# Mutating a minibinder against a DUF3830 family protein

The target is a DUF3830 family protein.

Target sequence: MKYIVLKAREIGELKARLLTDKAPETCAKFWEALPLQVSLSTWGDELYGTIPVDIGAENPREEFEIGDIAYWLQGSGFCILYGRTPASTSDKPRLISPGNPLAKIEGDVSVFKGLRGLKLTVEREEE

Starting binder sequence: HERRARLIAELEFRLRVSAPEHRPTQVPRARAILRELERRGGEGMSDEEFFELRHAAIEILEEA

Computed backbone of the complex, before any changes:
């Protein structure tokens, strides 16, 4: 199991498990690019930001589950999904356009509620 | 539907005058919203959905 650590003053540290079973190439390319510092903007209960990783479509979908992290194809985005977005048609998070599954946060995602943006460090959890 | 088309055209204009170098994250997101409104705006979208998405795009473009 490969894990990443999300670090920011506002949230502390959260772990997320890479979804290598759902998107092996996406996870491999993302892993090789770590560590990253990402500036995220808020869009409903989504934080999103462009990362310098170019990844093609892999098992793409628009609807996700609370706690998912997705790679947003159209914007090369790192997207943390923690509730409804303006694109949602249910209580589930929904990207504005398709994205690949990337990771699942293990921990309390309510820490993201109410943020007006976030500067985040993403690292490999080695060991 | 003609009201929706006018509102979409206004959003497209705001996007066209935006400076992408100053908003590298926001402009792609606003453009994706515009694409969705164009794709669904006439037939597959309630007024509530349409105006919520349009409002979200405008807020992105107004945050400089």
């Amino acid at each position: 199991m490969k894990y990443i650590v999300l670090k920011a003053r506002e949230i502390g540290e959260l772990k997320a498990r890479l979804l290598t079973d759902k998107a092996p190439e996406t996870c491999a390319k993302f892993w090789e690019a770590l560590p990253l510092q990402v500036s995220l903007s808020t869009w409903g209960d989504e934080l999103y930001g462009t990362i310098p990783v170019d990844i093609g479509a892999e098992n793409p979908r628009e609807e996700f589950e609370i706690g998912d992290i997705a790679y947003w194809l159209q914007g090369s985005g790192f997207c943390i999904l923690y509730g409804r977005t303006p694109a949602s048609t249910s209580d589930k998070p929904r990207l504005i356009s398709p994205g690949n599954p990337l990771a699942k946060i293990e921990g309390d995602v309510s820490v993201f509620k109410g943020l007006r943006g976030l500067k985040l460090t993403v690292e490999r959890e080695e060991e | 539907h003609e009201r929706r088309a006018r509102l979409i055209a206004e959003l497209e204009f705001r996007l066209r005058v935006s400076a992408p170098e100053h908003r590298p994250t926001q402009v792609p997101r606003a453009r994706a919203i515009l694409r969705e409104l164009e794709r669904r705006g006439g037939e597959g979208m309630s007024d509530e959905e349409f105006f919520e998405l349009r409002h979200a795009a405008i807020e992105i473009l107004e945050e400089a």

All structures here are computed, and every statement about binding is a prediction drawn from a modelled interface rather than a measurement.

## Glutamate 36 to isoleucine, alanine 56 to isoleucine

The starting binder is the first reference. Its Glu36, on helix 2, rests against target Ile96, and its Ala56, on helix 3, against target Trp43 and Pro86. Predicted affinity falls sharply, and both mutations are dropped. The mutant cannot be placed reliably on the target. A branched side chain may not fit where alanine sat, though the two effects are not separated.

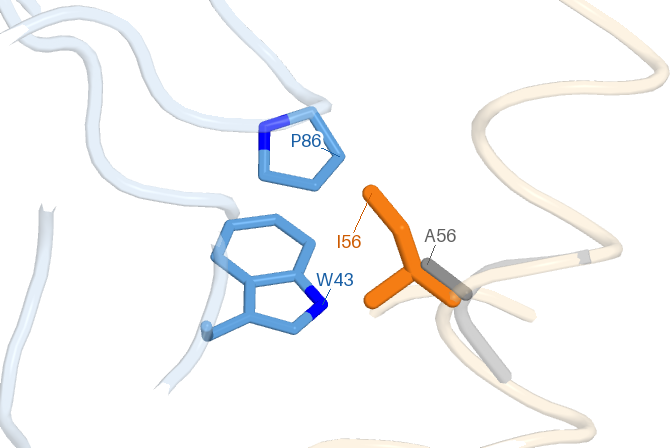
Alanine 56 to isoleucine, laid onto the reference pose near target Trp43 and Pro86, with the old side chain gray, the new one orange and target residues blue. Throughout, dashed lines are the polar contacts of just the one model drawn; some don't hold up in repeat predictions, and the text doesn't count them.

## Isoleucine 33 to phenylalanine, arginine 35 to asparagine

On binder helix 2, Ile33 lies against target Trp43 and Ile96, while Arg35 only grazes target Gln74. The result is a large predicted loss, so the reference stays. No dependable complex emerges. Position 33 is the more involved of the two, and an aromatic ring there could crowd the target.

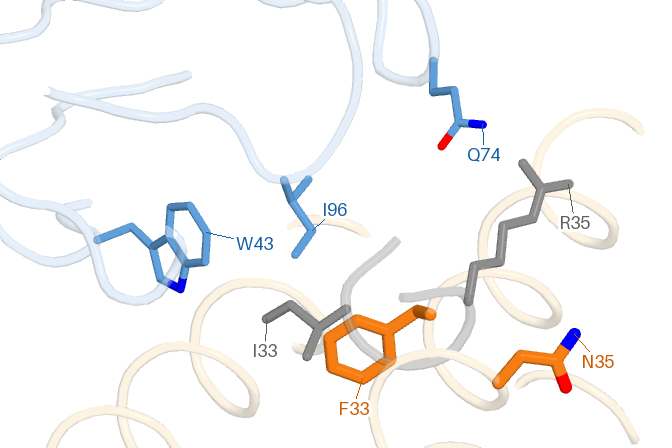
Isoleucine 33 to phenylalanine and arginine 35 to asparagine, with target Trp43, Gln74 and Ile96.

## Arginine 29 to glutamine, glutamate 52 to alanine

Binder Arg29, on helix 2, sits among target Trp43, Tyr48, Trp72 and Ile96 and forms a salt bridge with target Glu46. Binder Glu52, on helix 3, touches target Pro86. The pair is predicted to be severely damaging and is discarded. The binding mode becomes uncertain, perhaps because glutamine offers neither arginine's charge nor its reach into this aromatic pocket.

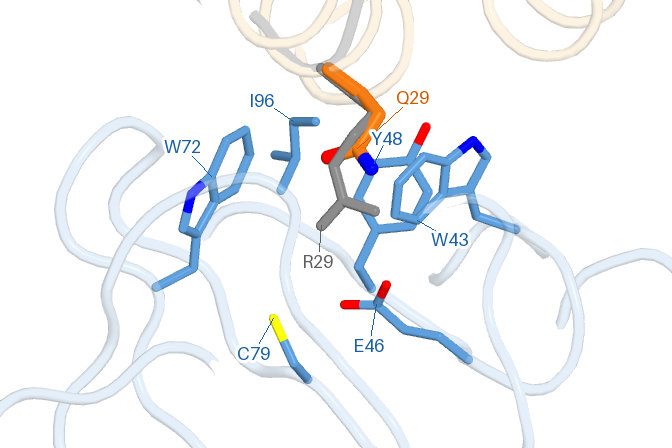
Arginine 29 to glutamine, with target Trp43, Glu46, Tyr48 and Trp72.

## Glutamate 36 to leucine, leucine 53 to isoleucine

Binder Glu36 touches target Ile96, and binder Leu53, on helix 3, meets target Trp43 and Pro86. The modelled interface deteriorates greatly, and neither mutation is kept. There is no trustworthy pose to inspect. Isoleucine branches closer to the backbone than leucine and might disturb the fit, but either mutation could be responsible.

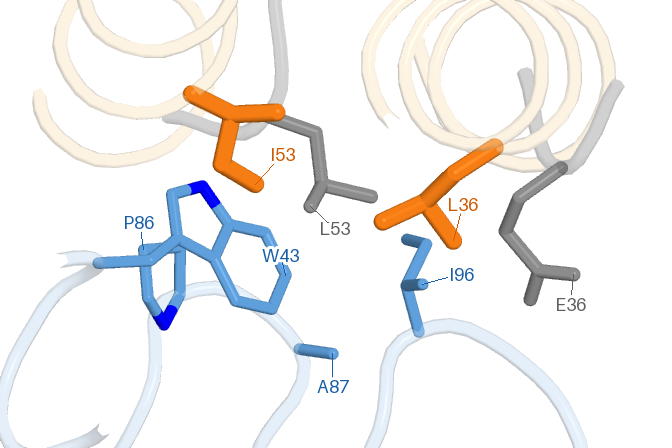
Leucine 53 to isoleucine and glutamate 36 to leucine, with target Trp43, Pro86 and Ile96.

## Proline 28 to alanine, alanine 56 to glycine

Binder Pro28, on helix 2, brushes target Trp72, Gln74 and Gly75, while binder Ala56 presses against target Trp43 and Pro86. Predicted affinity rises, and this mutant becomes the reference. Ala28 lightly touches only target Trp72, and the Gly56 backbone now hydrogen-bonds to target Trp43. Losing the methyl group plausibly lets the indole ring approach helix 3. Replacing proline may also steady helix 2, so the credit cannot be assigned.

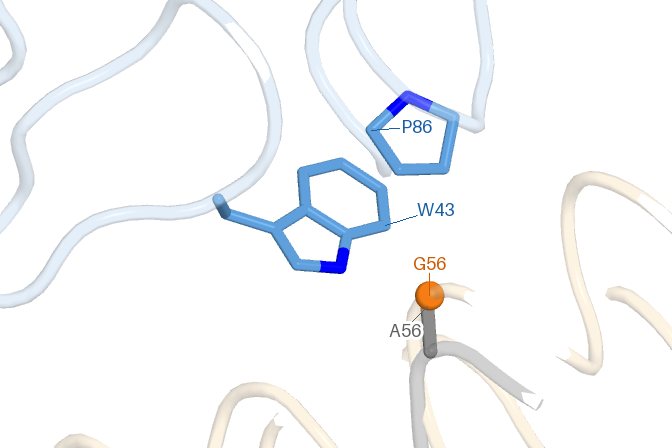
Alanine 56 to glycine, with target Trp43 and Pro86.

## Isoleucine 33 to threonine

Binder Ile33 contacts target Trp43 and Ile96. The mutation is predicted to be advantageous and joins the reference. Thr33 keeps the contact with target Trp43, and binder Glu59 gains a hydrogen bond to the backbone of target Gly44. Threonine is branched like isoleucine but smaller, which probably lets the binder settle more closely around the tryptophan.

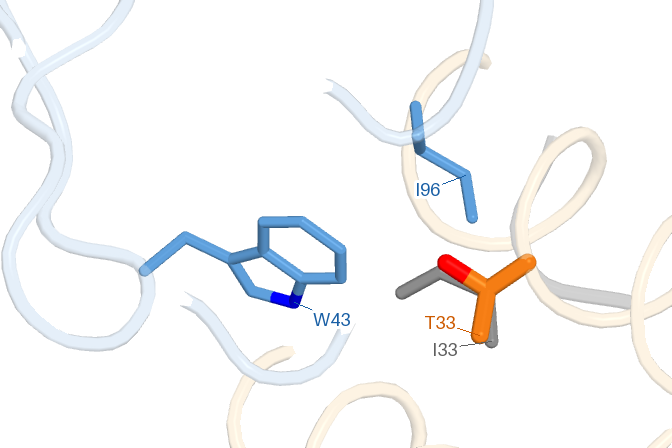
Isoleucine 33 to threonine, with target Trp43 and Ile96.

## Arginine 29 to methionine, glutamate 52 to glutamine

Binder Arg29 fills the aromatic pocket and pairs with target Glu46. In this reference, binder Glu52 touches target Pro86 and forms a salt bridge with target Arg84. Predicted affinity drops steeply, and the mutant is set aside. It finds no convincing position on the target. Both salt bridges are removed at once, which may be more than this reference can absorb.

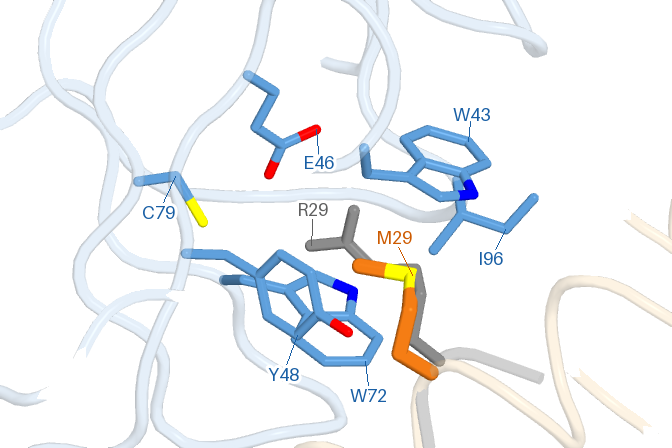
Arginine 29 to methionine, with target Trp43, Glu46, Tyr48 and Trp72.

## Arginine 29 to histidine, glutamate 59 to methionine

Binder Arg29 occupies the pocket by target Glu46, while binder Glu59, on helix 3, leans on target Trp43 and hydrogen-bonds to the target Gly44 backbone. This is a predicted loss, leaving the reference unchanged. His29 keeps the pocket contacts and hydrogen-bonds to target Tyr48, but the salt bridge is gone, and Met59 makes no lasting contact. The new bond apparently does not repay those losses.

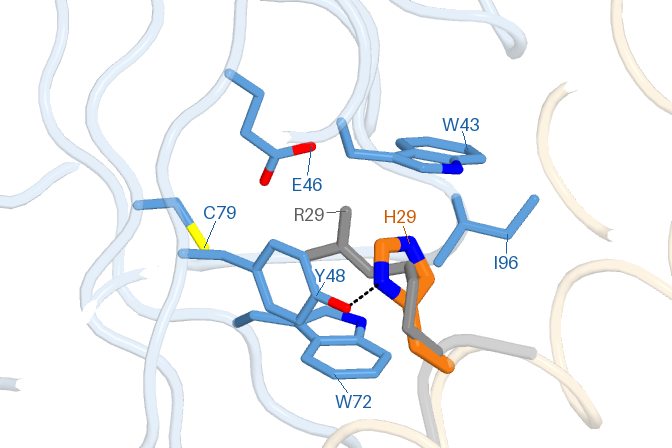
Arginine 29 to histidine, with target Trp43, Glu46, Tyr48 and Trp72.

## Threonine 25 to serine, alanine 57 to valine

Binder Thr25, on helix 2, rests on target Tyr48 and hydrogen-bonds to target Thr50. Binder Ala57, on helix 3, just reaches target Trp43. The modelled interface improves greatly, making this mutant the reference.

Ser25 gives up the hydrogen bond and lies against target Tyr48 and Gly49, while Val57 remains marginal. Binder Gln26 comes to rest on target Ser41, and binder Leu53 leaves target Trp43 and Pro86. The binder seems to shift, perhaps because serine fits closer to the target strand or valine adjusts the packing between helices. The contacts do not settle which.

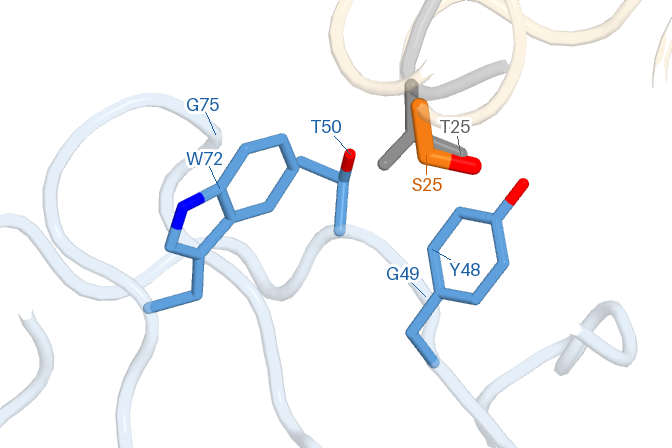
Threonine 25 to serine, with target Tyr48, Gly49 and Thr50.

## Arginine 29 to methionine, glutamate 52 to alanine

Binder Arg29 still holds the pocket and its salt bridge, but binder Glu52 now only skims target Pro86. The pair is predicted to be tolerated, with no clear gain, and is not adopted. Met29 touches target Trp43, Tyr48, Trp72 and Ile96, and Ala52 stays peripheral. A long, flexible, nonpolar chain can apparently stand in for arginine here. The earlier Met29 mutant differed in both its reference and its residue at 52, so context seems to matter.

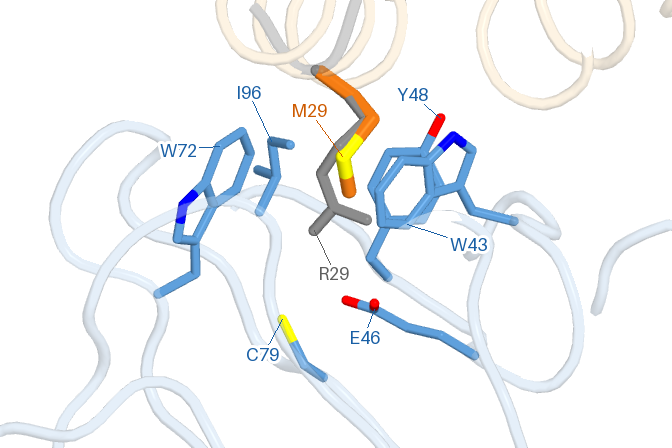
Arginine 29 to methionine, with target Trp43, Glu46, Tyr48 and Trp72.

## Glutamate 36 to valine

Binder Glu36 lies against target Ile96. Predicted affinity holds about level, and the reference keeps glutamate. Val36 makes the same contact, suggesting that the charge is dispensable and that a more hydrophobic residue adds little.

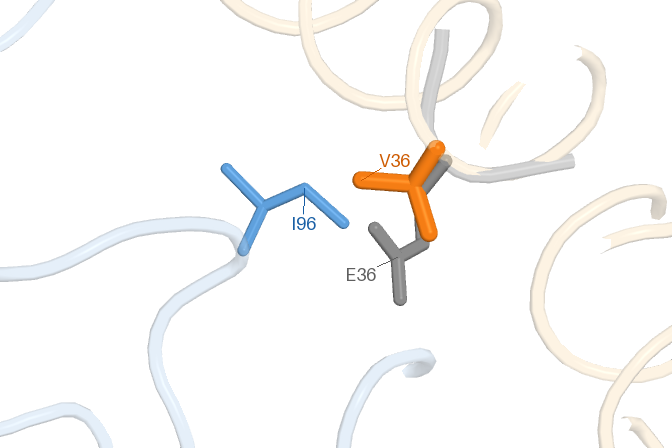
Glutamate 36 to valine, with target Ile96.

## Proline 24 to glutamate

Binder Pro24, early in helix 2, has no persistent contact with the target. The modelled interface is essentially unchanged, and the mutation is not retained. Glu24 also stays clear of the target, which likely explains the indifference.

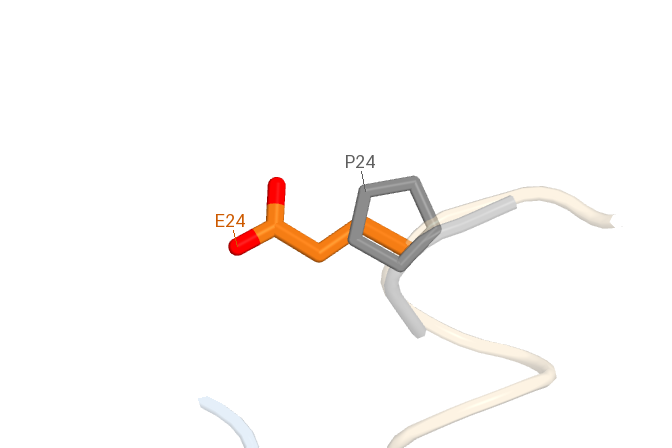
Proline 24 to glutamate, with no target residue near enough to draw.

## Arginine 29 to methionine, glutamate 59 to aspartate

Binder Arg29 pairs with target Glu46 in the pocket, and binder Glu59 reaches target Trp43 and Gly44. Predicted affinity falls, so the reference stands.

Met29 keeps the pocket contacts without the salt bridge, but Asp59 loses its hold on the target, and the hydrogen bond from binder Gly56 to target Trp43 disappears. New contacts, from binder Arg23 to the target Leu40 backbone and from binder Leu53 to target Pro86, do not compensate. Since Met29 is tolerated alongside Ala52, the likelier cause is that aspartate is too short.

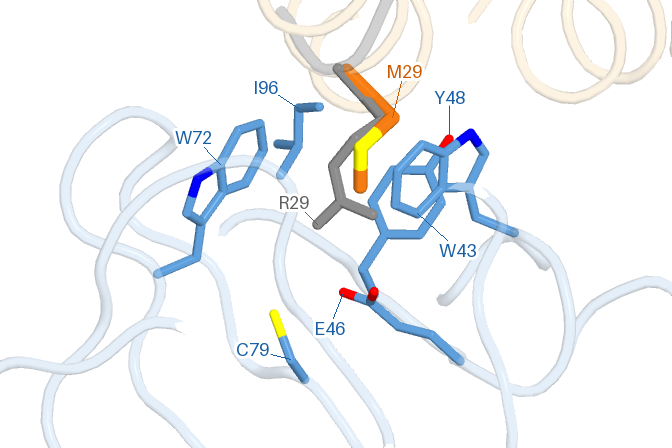
Arginine 29 to methionine, with target Trp43, Glu46, Tyr48 and Trp72.

## Threonine 33 to isoleucine

Binder Thr33 touches target Trp43 and Ile96 in this reference. Restoring the starting residue brings a large predicted loss, and threonine stays.

Ile33 touches the same residues, but its surroundings change. Binder Glu52 and Leu53 return to target Pro86, and Leu53 to target Trp43. Binder Gly56 and Glu59 lose their hydrogen bond and packing, respectively, with target Trp43, and binder Gln26 leaves target Ser41. The extra bulk appears to push the binder back toward its starting arrangement.

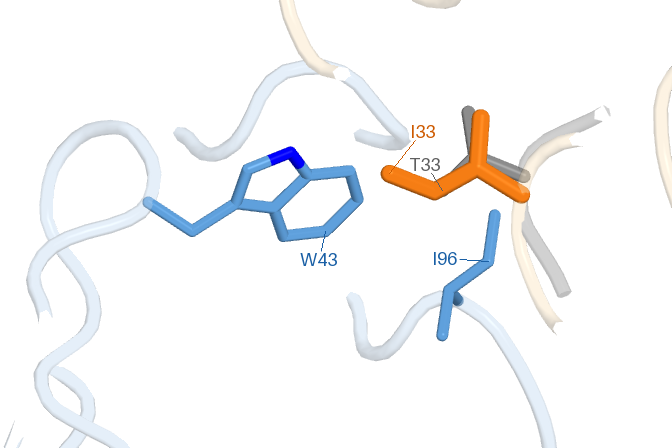
Threonine 33 to isoleucine, with target Trp43 and Ile96.

## Glutamine 26 to leucine, arginine 29 to phenylalanine

Binder Gln26 rests on target Ser41, one helical turn from Arg29 in the pocket. These mutations are predicted to be highly damaging and are rejected. No reliable pose remains. A rigid ring may fit the pocket poorly, and leucine puts a nonpolar group beside a target hydroxyl, but their effects cannot be told apart.

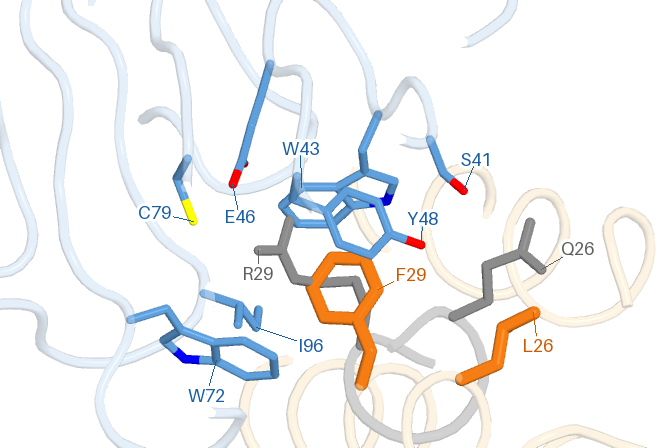
Arginine 29 to phenylalanine and glutamine 26 to leucine, with target Ser41, Trp43, Glu46 and Tyr48.

## Arginine 29 to isoleucine, glutamate 52 to alanine

Binder Arg29 spans the pocket from target Tyr48 to Ile96, while binder Glu52 grazes target Pro86. The modelled interface deteriorates, and the reference is kept. Ile29 meets the three aromatic residues but misses target Ile96 and forms no salt bridge, and binder Thr33 loses target Trp43. Ala52 is unchanged from the tolerated methionine mutant, so the difference lies at 29, probably in isoleucine's shorter, branched shape.

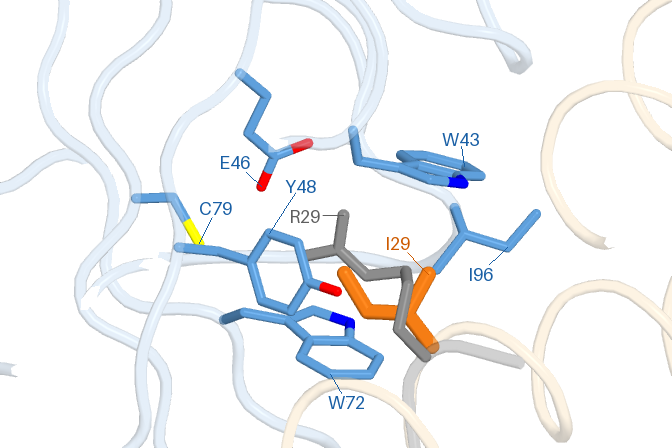
Arginine 29 to isoleucine, with target Trp43, Tyr48, Trp72 and Ile96.

## Glutamate 36 to aspartate, leucine 53 to tyrosine

Binder Glu36 touches target Ile96, and binder Leu53 now lies against target Ala87. Predicted affinity falls a long way, and neither mutation is carried forward. Asp36 keeps its contact, Tyr53 reaches both target Ala87 and Ile96, and binder Glu52 settles on target Pro86. These added contacts do not explain the loss, though tyrosine's bulk or aspartate's weak helix preference could contribute.

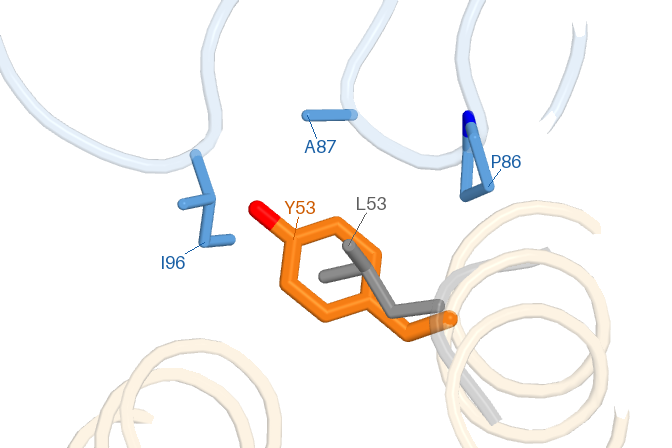
Leucine 53 to tyrosine, with target Pro86, Ala87 and Ile96.

## Alanine 32 to tyrosine, glycine 56 to phenylalanine

Binder Ala32, on helix 2, sits against target Trp72 and Ile96, and the binder Gly56 backbone hydrogen-bonds to target Trp43. A heavy predicted loss follows, so the reference stays. The mutant has no well-defined placement. Both positions lie close to the target and probably lack room for a ring, although one clash alone could suffice.

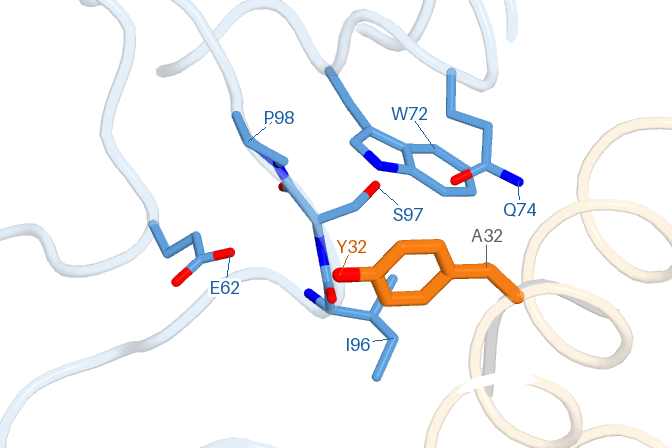
Alanine 32 to tyrosine, laid onto the reference pose, with target Trp72, Gln74 and Ile96.

## Arginine 16 to lysine

Binder Arg16, on helix 1, makes no regular contact with the target. The mutation is predicted to be neutral and is not taken up. Lys16 keeps the positive charge and likewise stays off the interface.

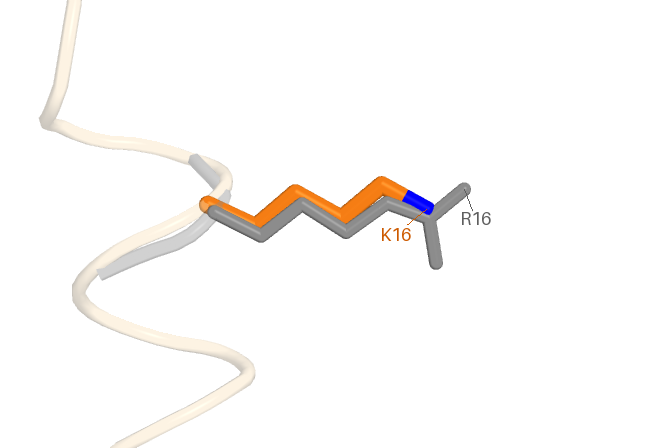
Arginine 16 to lysine, with no target residue near enough to draw.

## What this target wants from a binder

The best design carries Ser25, Ala28, Thr33, Gly56 and Val57. Its modelled interface is confident, and its predicted affinity is far above that of the starting binder.

Final binder sequence: HERRARLIAELEFRLRVSAPEHRPSQVARARATLRELERRGGEGMSDEEFFELRHGVIEILEEA

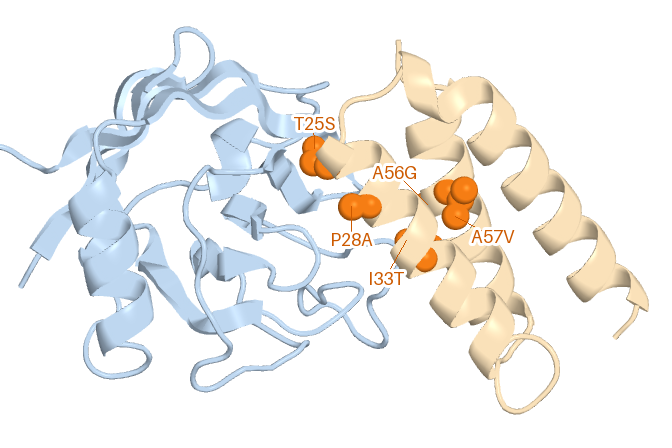
The final complex, with the target pale blue, the binder pale orange and the side chains that differ from the start as orange spheres.

The predictions favor a close fit of binder helices 2 and 3 around target Trp43, with a long, flexible side chain at binder position 29 filling the pocket of target Trp43, Tyr48, Trp72 and Ile96. Arginine also pairs with target Glu46. Methionine can substitute in one context, while isoleucine does worse.

Around that anchor, the models prefer small binder residues: threonine at 33, glycine at 56 to expose the backbone to target Trp43, serine at 25 against target Tyr48 and Gly49, and alanine at 28 and 32 by target Trp72. Only position 33 is tested alone. Binder Glu59 appears to need both its length and its polar tip to reach the target Gly44 backbone, and binder Arg23 and Gln26 at target Ser41 and Ile60 at target Trp43 complete the site.

The predictions argue against added bulk at binder positions 32, 33 and 56, and every mutant replacing Leu53 or Glu59 fares worse, though always with a second mutation present. The mutations tolerated at binder positions 16, 24, 36 and 52 bring no predicted gain.